# A minibinder for a winged helix-turn-helix domain, mutation by mutation

The surface this binder covers runs across the helices of its target and onto the neighboring strands, mixing aromatic and aliphatic side chains with charged ones. The target is a winged helix-turn-helix domain from Bacteroidales, possibly one part of a longer protein. The 91-residue minibinder meets it mainly through its second and third helices.

Target sequence: MNKEEIGTNAGLVWQTLHANGAMSFDDLIETTGLDTESAYSALGWLAREDKLDFQEQNGVVSLYVYQEKYY

Starting binder sequence: MDKDFIRELIRKGEEVKEAEDKGEGMRNLAAFLAAHIKGVSSPEIVKVMLLYIPYKAMFVADPEWTAEDGIETADELAEHFESKLRELLNQ

Folding the sequences together gives this model.
């Protein structure tokens, strides 16, 4: 897996989270269809770029991306 | 914050440094993270666990890129991971 593949998968993951809002790891992997290594690499890349954030409820972490509007 | 789990993660990083087969050591750490990340309730710990995976992938695929971030060996990759975890212990 190379940098271009990680970047492509990061884009897919970002768009999925943007469209669906906060998702669990399992829901994200199922929705994107990525294998686990590809999904975690994409998520780690987004986290490195400060584009990924996290929330916790009842001991479960969900993932989301910043929602930004320009008017 | 589960400081005992953070210490366990640091120990897993030490296992990479102790491994005779560095590729196997890195894969074993990645497998451990993948097996446990969904059960981790601390967002800060989850973020550190996630950051390891792209660095590991790029270390194998594009070692010049990780070298720009100071990661030239498997031991340095493990130390990078452990350093982030030690920051959490000191909070």
């Amino acid at each position: 897996m190379n940098k271009e593949e990680i970047g492509t998968n990061a884009g897919l993951v970002w768009q999925t989270l943007h469209a669906n809002g906060a998702m669990s790891f399992d829901d994200l992997i199922e929705t994107t269809g990525l294998d686990t290594e590809s999904a975690y690499s994409a998520l780690g890349w987004l986290a490195r770029e400060d584009k990924l954030d996290f929330q916790e409820q009842n001991g479960v972490v969900s993932l989301y991306v910043y929602q930004e509007k320009y008017y | 914050m589960d400081k005992d789990f953070i210490r366990e993660l640091i120990r897993k990083g030490e296992e990479v440094k102790e491994a005779e087969d560095k590729g196997e050591g890195m894969r074993n750490l990645a497998a451990f993270l993948a097996a446990h990340i969904k059960g981790v309730s601390s967002p800060e710990i989850v973020k550190v666990m996630l950051l390891y995976i792209p660095y590991k992938a790029m270390f194998v695929a594009d070692p010049e890129w990780t070298a720009e971030d100071g990661i030239e060996t498997a031991d340095e990759l493990a130390e990078h991971f452990e350093s982030k975890l030690r920051e959490l212990l000191n909070q």

Every structure here is predicted, and every reported effect rests on a computer model's assessment of the interface, with nothing measured. In each step a script mutates the best design so far, and the variant is compared with that design. All mutations are in the binder.

## L51E

Leu51, in the binder's third helix, rests against the target's Ala47 and Arg48. What happens when it becomes glutamate?

Computed binding goes down. Glu51 only grazes those residues, and the binder's Pro43 loses touch with the target's Val61. An acid might seem a natural partner for arginine, but no salt bridge appears, so the mutation probably gives up nonpolar contact for little return.

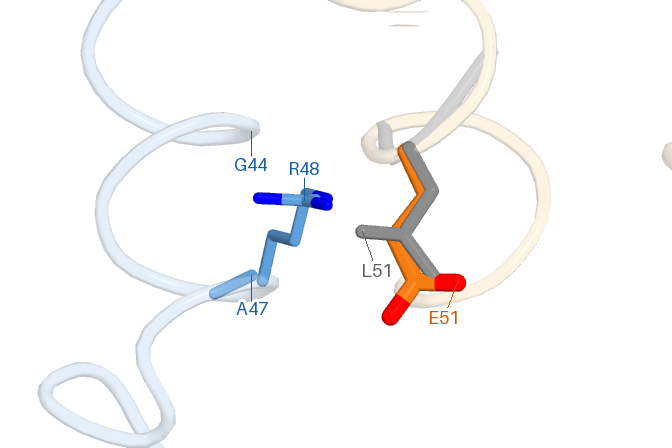
L51E near the target's Gly44, Ala47 and Arg48, with the old side chain in gray, the new one in orange and target residues in blue. Each close-up shows one of several predicted models, with close polar atoms joined by dashes; the text goes by what most predictions agree on, which may be fewer bonds.

## V40T and E44P

The binder's Val40 lies in a loop and just brushes the target's Val61, while Glu44 in the third helix has no consistent partner. How do threonine and proline fare in their places?

Computed binding falls steeply, and the model cannot place the binder with confidence. Such sparse original contacts do not explain the loss. Either mutation might disturb the binder's own shape where the loop enters the helix.

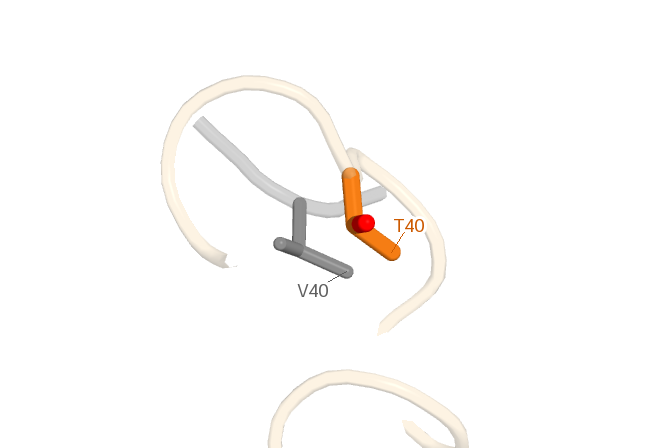
V40T, with the variant laid onto the earlier design's pose and no target residue near enough to draw.

## P43T

Pro43, at the start of the binder's third helix, lies against Phe54, Glu56 and Val61 on the target's strands. What does threonine do here?

It sends computed binding far down, leaving no reliable docked arrangement. Proline offers a compact nonpolar ring and restrains the backbone, and the more polar, less constrained threonine probably reproduces neither feature well.

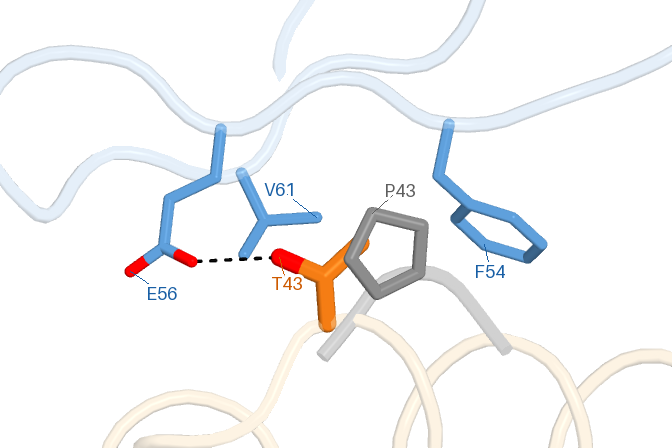
P43T beside the target's Phe54, Glu56 and Val61.

## P54T and Y55P

Farther along that helix, the binder's Pro54 touches the target's Gly44 and Trp45, and its Tyr55 leans on Arg48. What follows from threonine at 54 and proline at 55?

Computed binding stays about level. Thr54 meets the target's Ser41 instead, and Pro55 has no lasting contact. The original contacts may contribute little, or the two mutations may offset each other.

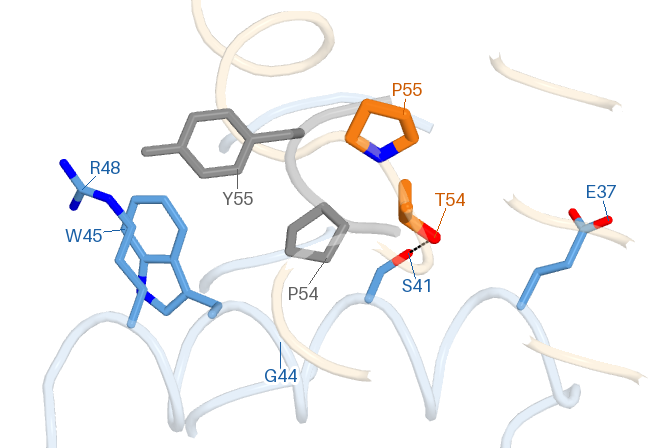
P54T and Y55P with the target's Ser41, Gly44, Trp45 and Arg48.

## P43R and W65F

The binder's Pro43 sits on the target's strands, and Trp65 in its fourth helix touches the target's Trp45 and Arg48. How does the design respond to arginine and phenylalanine at these positions?

There is a large drop in computed binding, and the binder's placement becomes uncertain. A long, charged residue at 43 could be a poor fit, as threonine appears to be, but the smaller ring at 65 may share the blame.

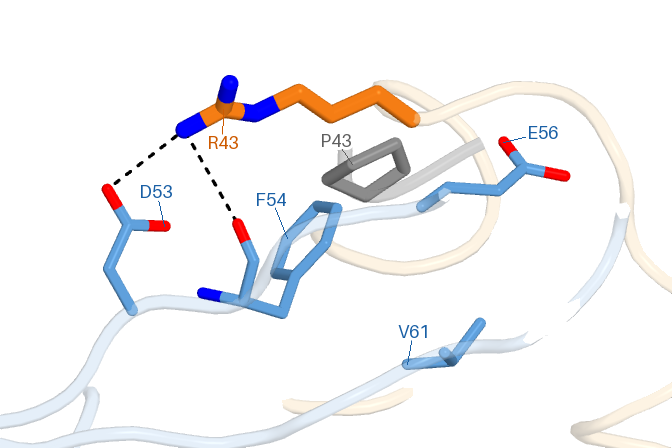
P43R near the target's Asp53, Phe54, Glu56 and Val61.

## K47R and A57L

In the binder's third helix, Lys47 lies along the target's Phe54, and Ala57 lightly touches its Met1, Ile6 and Ser41. What comes of enlarging them to arginine and leucine?

Computed binding goes down sharply. Yet Arg47 keeps the contact with the target's Phe54, adding a salt bridge to Asp53 and a hydrogen bond to the backbone of Leu52. Leu57 only skims the target's Glu37 and Ser41. These contacts do not account for the drop, and they show that extra polar bonds need not improve a design.

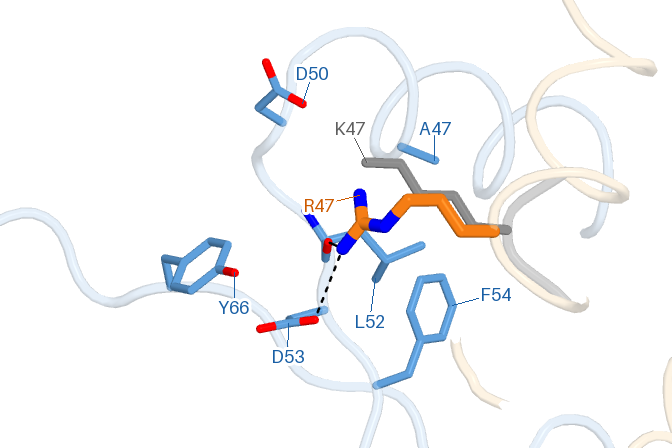
K47R with the target's Leu52, Asp53 and Phe54 among its neighbors.

## K47F and I53M

The binder's Lys47 contacts the target's Phe54, and Ile53 in the same helix contacts Tyr40 and Ser41. What if they become phenylalanine and methionine?

Computed binding is much lower, and no trustworthy complex emerges. A rigid ring at 47 might sit badly near the target's acidic Asp50 and Asp53, though its effect cannot be separated from that of the methionine.

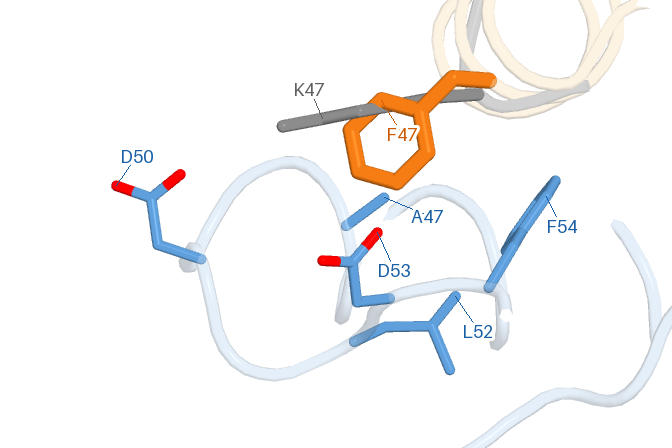
K47F near the target's Ala47, Asp50, Asp53 and Phe54.

## A34R and I37V

On the binder's second helix, Ala34 touches the target's Tyr40, and Ile37 touches both Tyr40 and Phe25. What is the effect of arginine at 34 with valine at 37?

Computed binding hardly moves. Arg34 keeps Tyr40 and reaches the target's Glu37, while the shorter Val37 keeps Tyr40 but loses Phe25. Elsewhere, the binder's Glu68 forms a salt bridge with the target's Arg48. Small gains and losses may be canceling.

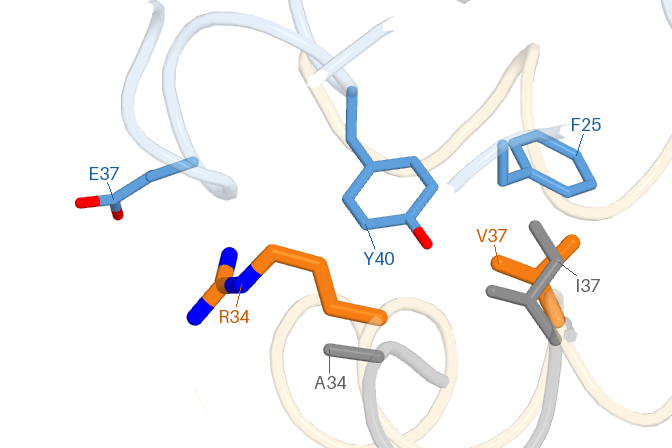
A34R and I37V beside the target's Phe25, Glu37 and Tyr40.

## P43L and M58K

The binder's Pro43 meets the target's strands, while Met58, toward the other end of the third helix, meets its Lys3 and Trp45. How do leucine and lysine compare?

With this pair, computed binding goes down. Leu43 retains proline's partners and adds the target's Gln55, but Lys58 finds no stable contact. The binder's Trp65 gains the target's Lys3 and loses Arg48. Replacing methionine with a positive charge near Lys3 is a plausible cost, although leucine is not cleared.

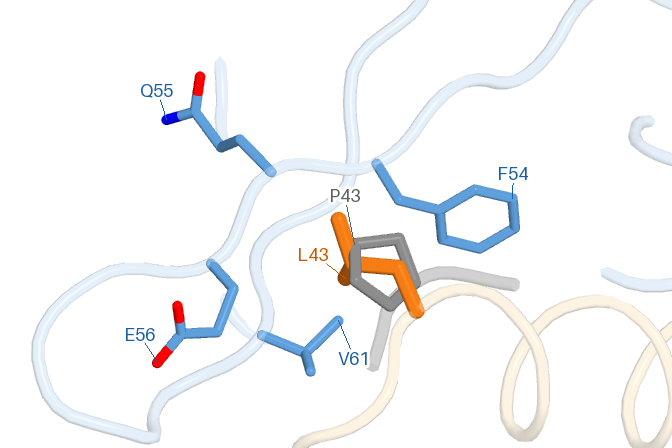
P43L with the target's Phe54, Gln55, Glu56 and Val61.

## P43W and M58D

What if the same binder residues, Pro43 on the target's strands and Met58 against its Lys3 and Trp45, become tryptophan and aspartate?

Computed binding drops a long way. Trp43 makes only glancing contact with the target's Val61, and Asp58 holds on to nothing. The binder's Ser41 leaves the target's Gly59, though its Lys56 gains Glu37. The large ring may be unable to settle on the strands, and the short acid probably cannot replace methionine's nonpolar reach.

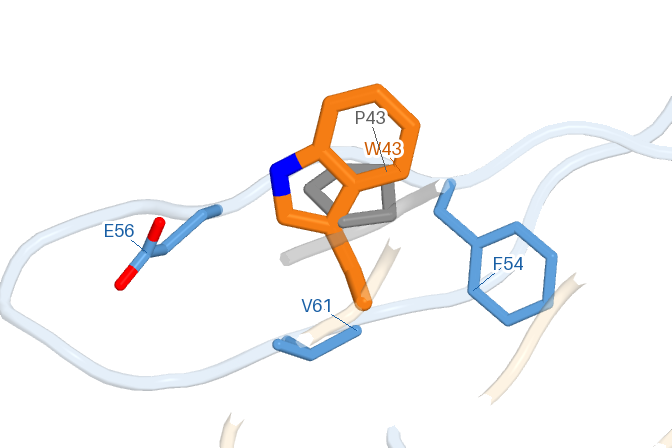
P43W near the target's Phe54, Glu56 and Val61.

## P43G and L51D

The binder's Pro43 covers the target's Phe54, Glu56 and Val61, and its Leu51 covers Ala47 and Arg48. What do glycine and aspartate bring?

They bring a steep decline in computed binding. Gly43 scarcely reaches the target's Phe54, Asp51 scarcely reaches Arg48, and the binder's Val46 loses the target's Phe25. Both mutations remove nonpolar surface, which probably loosens the third helix at two points.

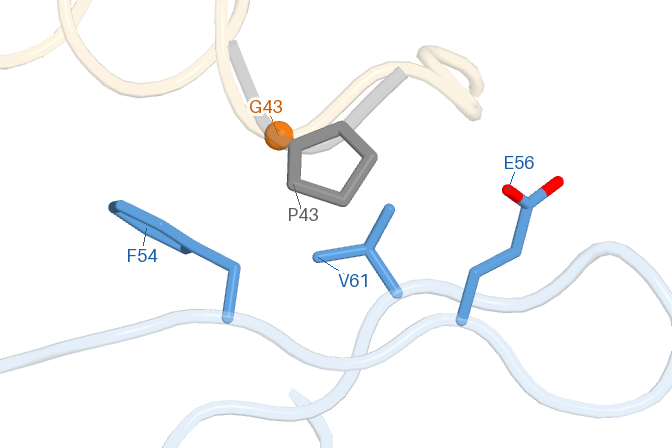
P43G beside the target's Phe54, Glu56 and Val61.

## A34P

Ala34 in the binder's second helix sits against the target's Tyr40. What difference does proline make?

Computed binding is essentially unchanged. Pro34 still touches Tyr40, and the binder's Glu68 gains a salt bridge to the target's Arg48. Since arginine here, alongside I37V, also makes little difference, the position appears tolerant.

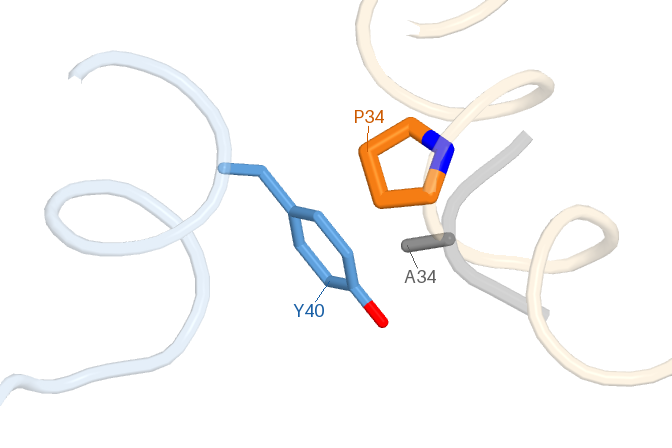
A34P next to the target's Tyr40.

## K47P and L51E

The binder's Lys47 touches the target's Phe54, and its Leu51 touches Ala47 and Arg48. What happens when proline at 47 accompanies glutamate at 51?

Computed binding goes down, much as with L51E alone. Pro47 keeps the target's Phe54, Glu51 touches Arg48 but not Ala47, and the binder's Pro43 again loses the target's Val61. The glutamate could be enough to explain the result.

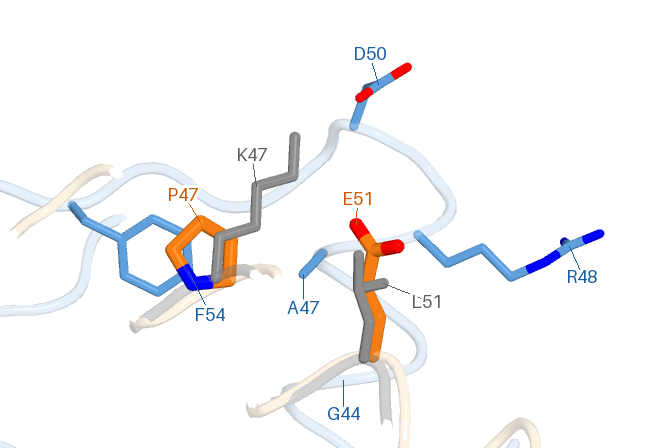
K47P and L51E with the target's Ala47, Arg48 and Phe54.

## K38R and P54F

Lys38, in the binder's second helix, lies against the target's Phe25 and Asp26 and forms a salt bridge with the latter. The binder's Pro54 touches the target's Gly44 and Trp45. What do arginine at 38 and phenylalanine at 54 do?

Computed binding goes up, and this becomes the best design so far, with both mutations carried forward. Arg38 keeps the salt bridge. The binder's new Phe54 retains the target's Gly44 and Trp45 and extends to Ile6 and Arg48.

Elsewhere, the binder's Met26 gains the target's Glu37, and its Ala30 gains Thr36 and Glu37. Its Trp65 loses the target's Trp45, and its Asp69 loses a salt bridge to Arg48. Glycine has no side chain, so the new ring plausibly fills the space over Gly44, and removing proline may also favor the helix. This step alone cannot divide the credit between the mutations.

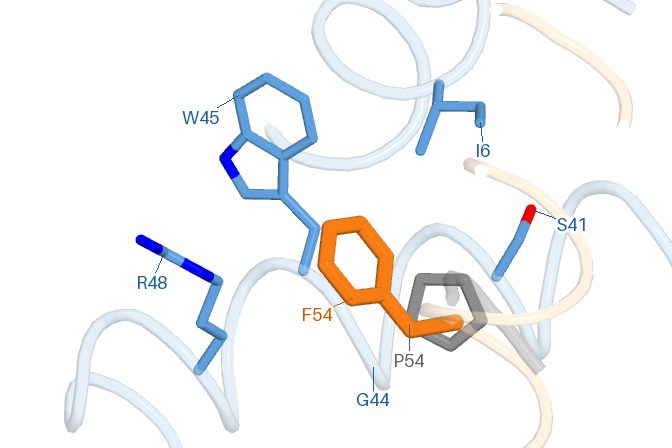
P54F among the target's Ile6, Gly44, Trp45 and Arg48.

## A30R

Ala30, in the binder's second helix, now rests on the target's Thr36 and Glu37. How does arginine fare beside that acid?

Computed binding falls heavily. Arg30 touches Glu37 without a salt bridge and loses Thr36. The binder's Met26, Leu33 and Ala34 also lose contacts, although its Lys47 gains a salt bridge to the target's Asp53. The long side chain may push this part of the helix away.

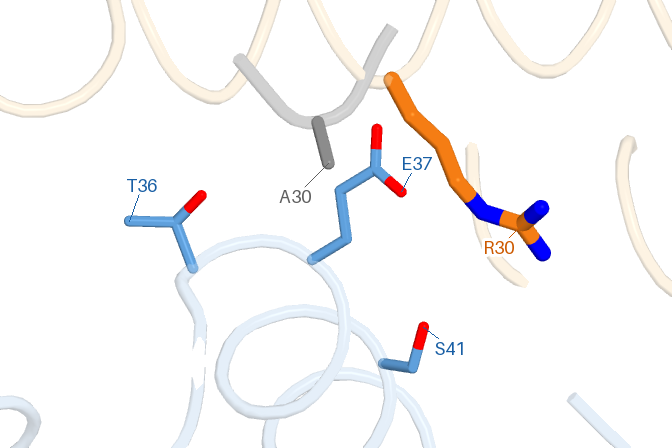
A30R near the target's Thr36, Glu37 and Ser41.

## A30Y

What about tyrosine in place of the binder's Ala30, against the target's Thr36 and Glu37?

Computed binding goes down, though less than with arginine. Tyr30 trades Thr36 for the target's Tyr40. The binder's Met26 loses the target's Glu37, its Leu50 loses Tyr40, and its Lys47 loses a salt bridge to Asp50. Added bulk again seems to unsettle the surrounding fit.

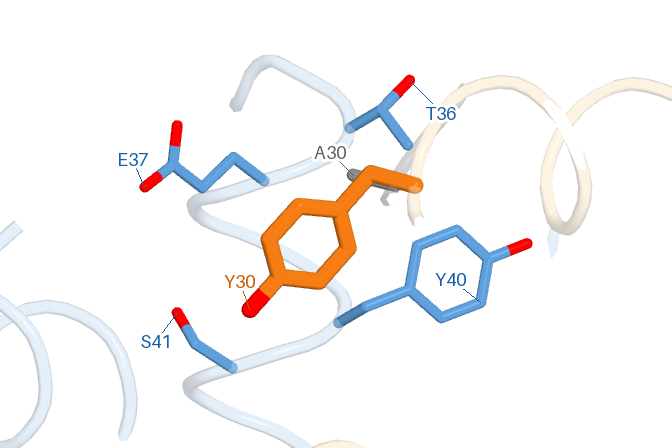
A30Y with the target's Thr36, Glu37, Tyr40 and Ser41.

## A30L and L33Y

The binder's Ala30 meets the target's Thr36 and Glu37, and Leu33, a turn along the helix, meets Tyr40. What results from leucine at 30 and tyrosine at 33?

The result is far weaker computed binding. Both new residues touch the target's Tyr40, and Leu30 keeps Glu37, but the binder's Ile37 loses Tyr40 and its Met26 and Ala34 lose contacts too. Some are gained along the third helix. Crowding at 30 would fit all three replacements, although Tyr33 may contribute here.

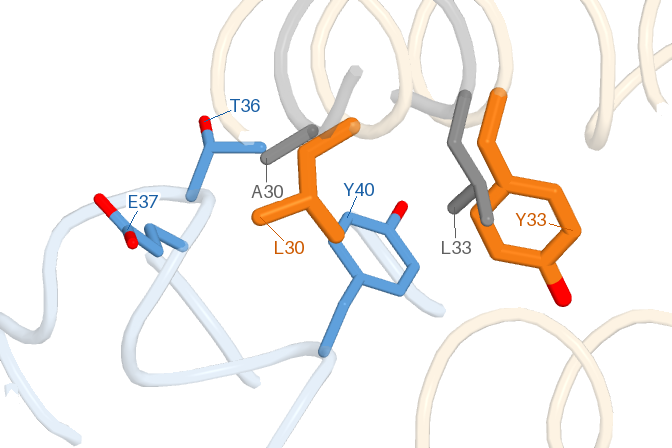
A30L and L33Y beside the target's Thr36, Glu37 and Tyr40.

## I53Q

Ile53, in the binder's third helix, lies against the target's Tyr40. What happens with polar glutamine there?

Computed binding goes up, so I53Q joins K38R and P54F in the best design so far. Gln53 still touches Tyr40. The binder's Lys56 gains a salt bridge to the target's Glu37, its Leu50 gains Phe25 and its Lys47 gains Ala47, while its Met26 and Ala30 give up their contacts with Glu37 and Thr36. Glutamine's own contact does not explain the gain, but an unbranched side chain may let the helix settle better.

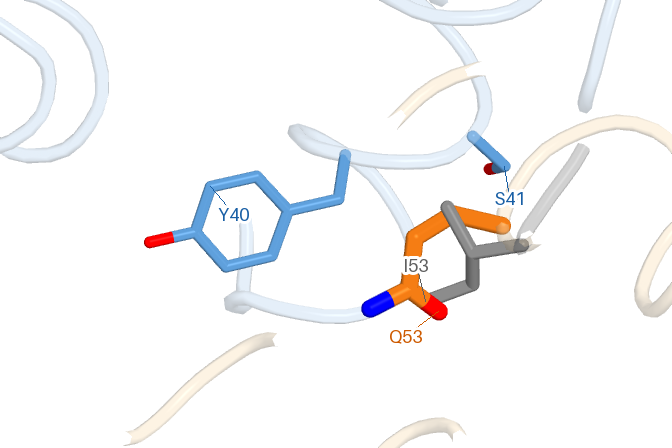
I53Q near the target's Tyr40 and Ser41.

## R38K

In this design, the binder's Arg38 lies against the target's Phe25 and Asp26, with a salt bridge to Asp26. What does returning to lysine change?

Computed binding holds about steady, and Arg38 is retained. Lys38 makes the same contacts, salt bridge included. Either positive residue seems to serve, which suggests that P54F supplies most of the gain seen when it arrives with K38R.

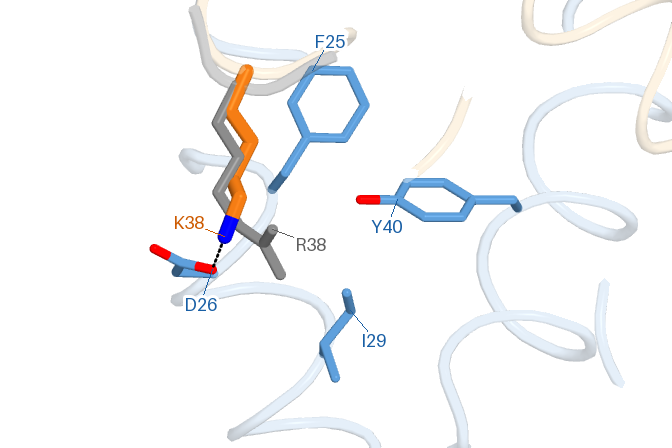
R38K with the target's Phe25, Asp26, Ile29 and Tyr40.

## The final design

The best design overall carries K38R, I53Q and P54F. Its computed binding is far above that of the starting binder, and its interface is predicted with confidence.

Final binder sequence: MDKDFIRELIRKGEEVKEAEDKGEGMRNLAAFLAAHIRGVSSPEIVKVMLLYQFYKAMFVADPEWTAEDGIETADELAEHFESKLRELLNQ

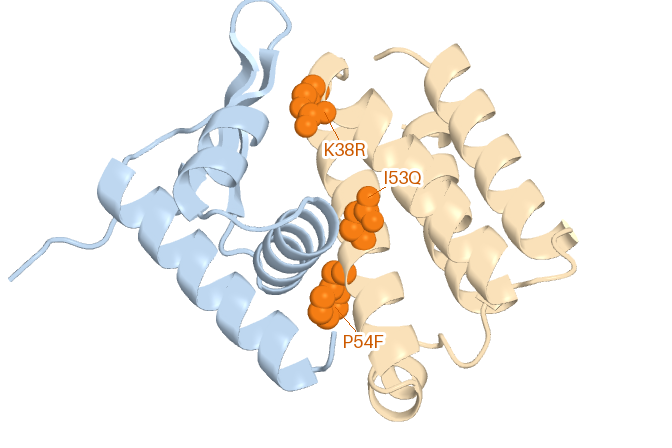
The whole final complex, with the target in pale blue, the binder in pale orange and the side chains that differ from the start as orange spheres.

## What does this target want from a binder?

The predictions favor a largely nonpolar face on the binder's third helix. Phenylalanine at 54 covers the target's Gly44 and reaches Ile6, Trp45 and Arg48. Leucine at 51 suits the target's Ala47 and Arg48, and proline at 43 suits the target's Phe54. The binder's Val46 and Leu50 lie against the target's Phe25 and Phe54, though neither is tested by mutation. Methionine at 58 covers the target's Lys3, Ile6 and Trp45, with its value inferred only from paired mutations.

Around that face, the predictions favor glutamine over isoleucine at binder position 53, and accept lysine or arginine at 38, opposite the target's Asp26. The final model also has salt bridges from the binder's Lys47, Lys56, Asp62 and Asp69 to the target's Asp50, Glu37, Lys3 and Arg48, respectively. Binder position 34 appears to allow some variety.

Computed binding is lower in every variant that replaces the binder's Pro43 or Lys47, enlarges Ala30, puts an acid at 51 or puts a charge at 58, although many of these carry a second mutation. The predictions therefore favor avoiding those changes and preserving a close fit, since an opposite charge nearby is no guarantee of a gain.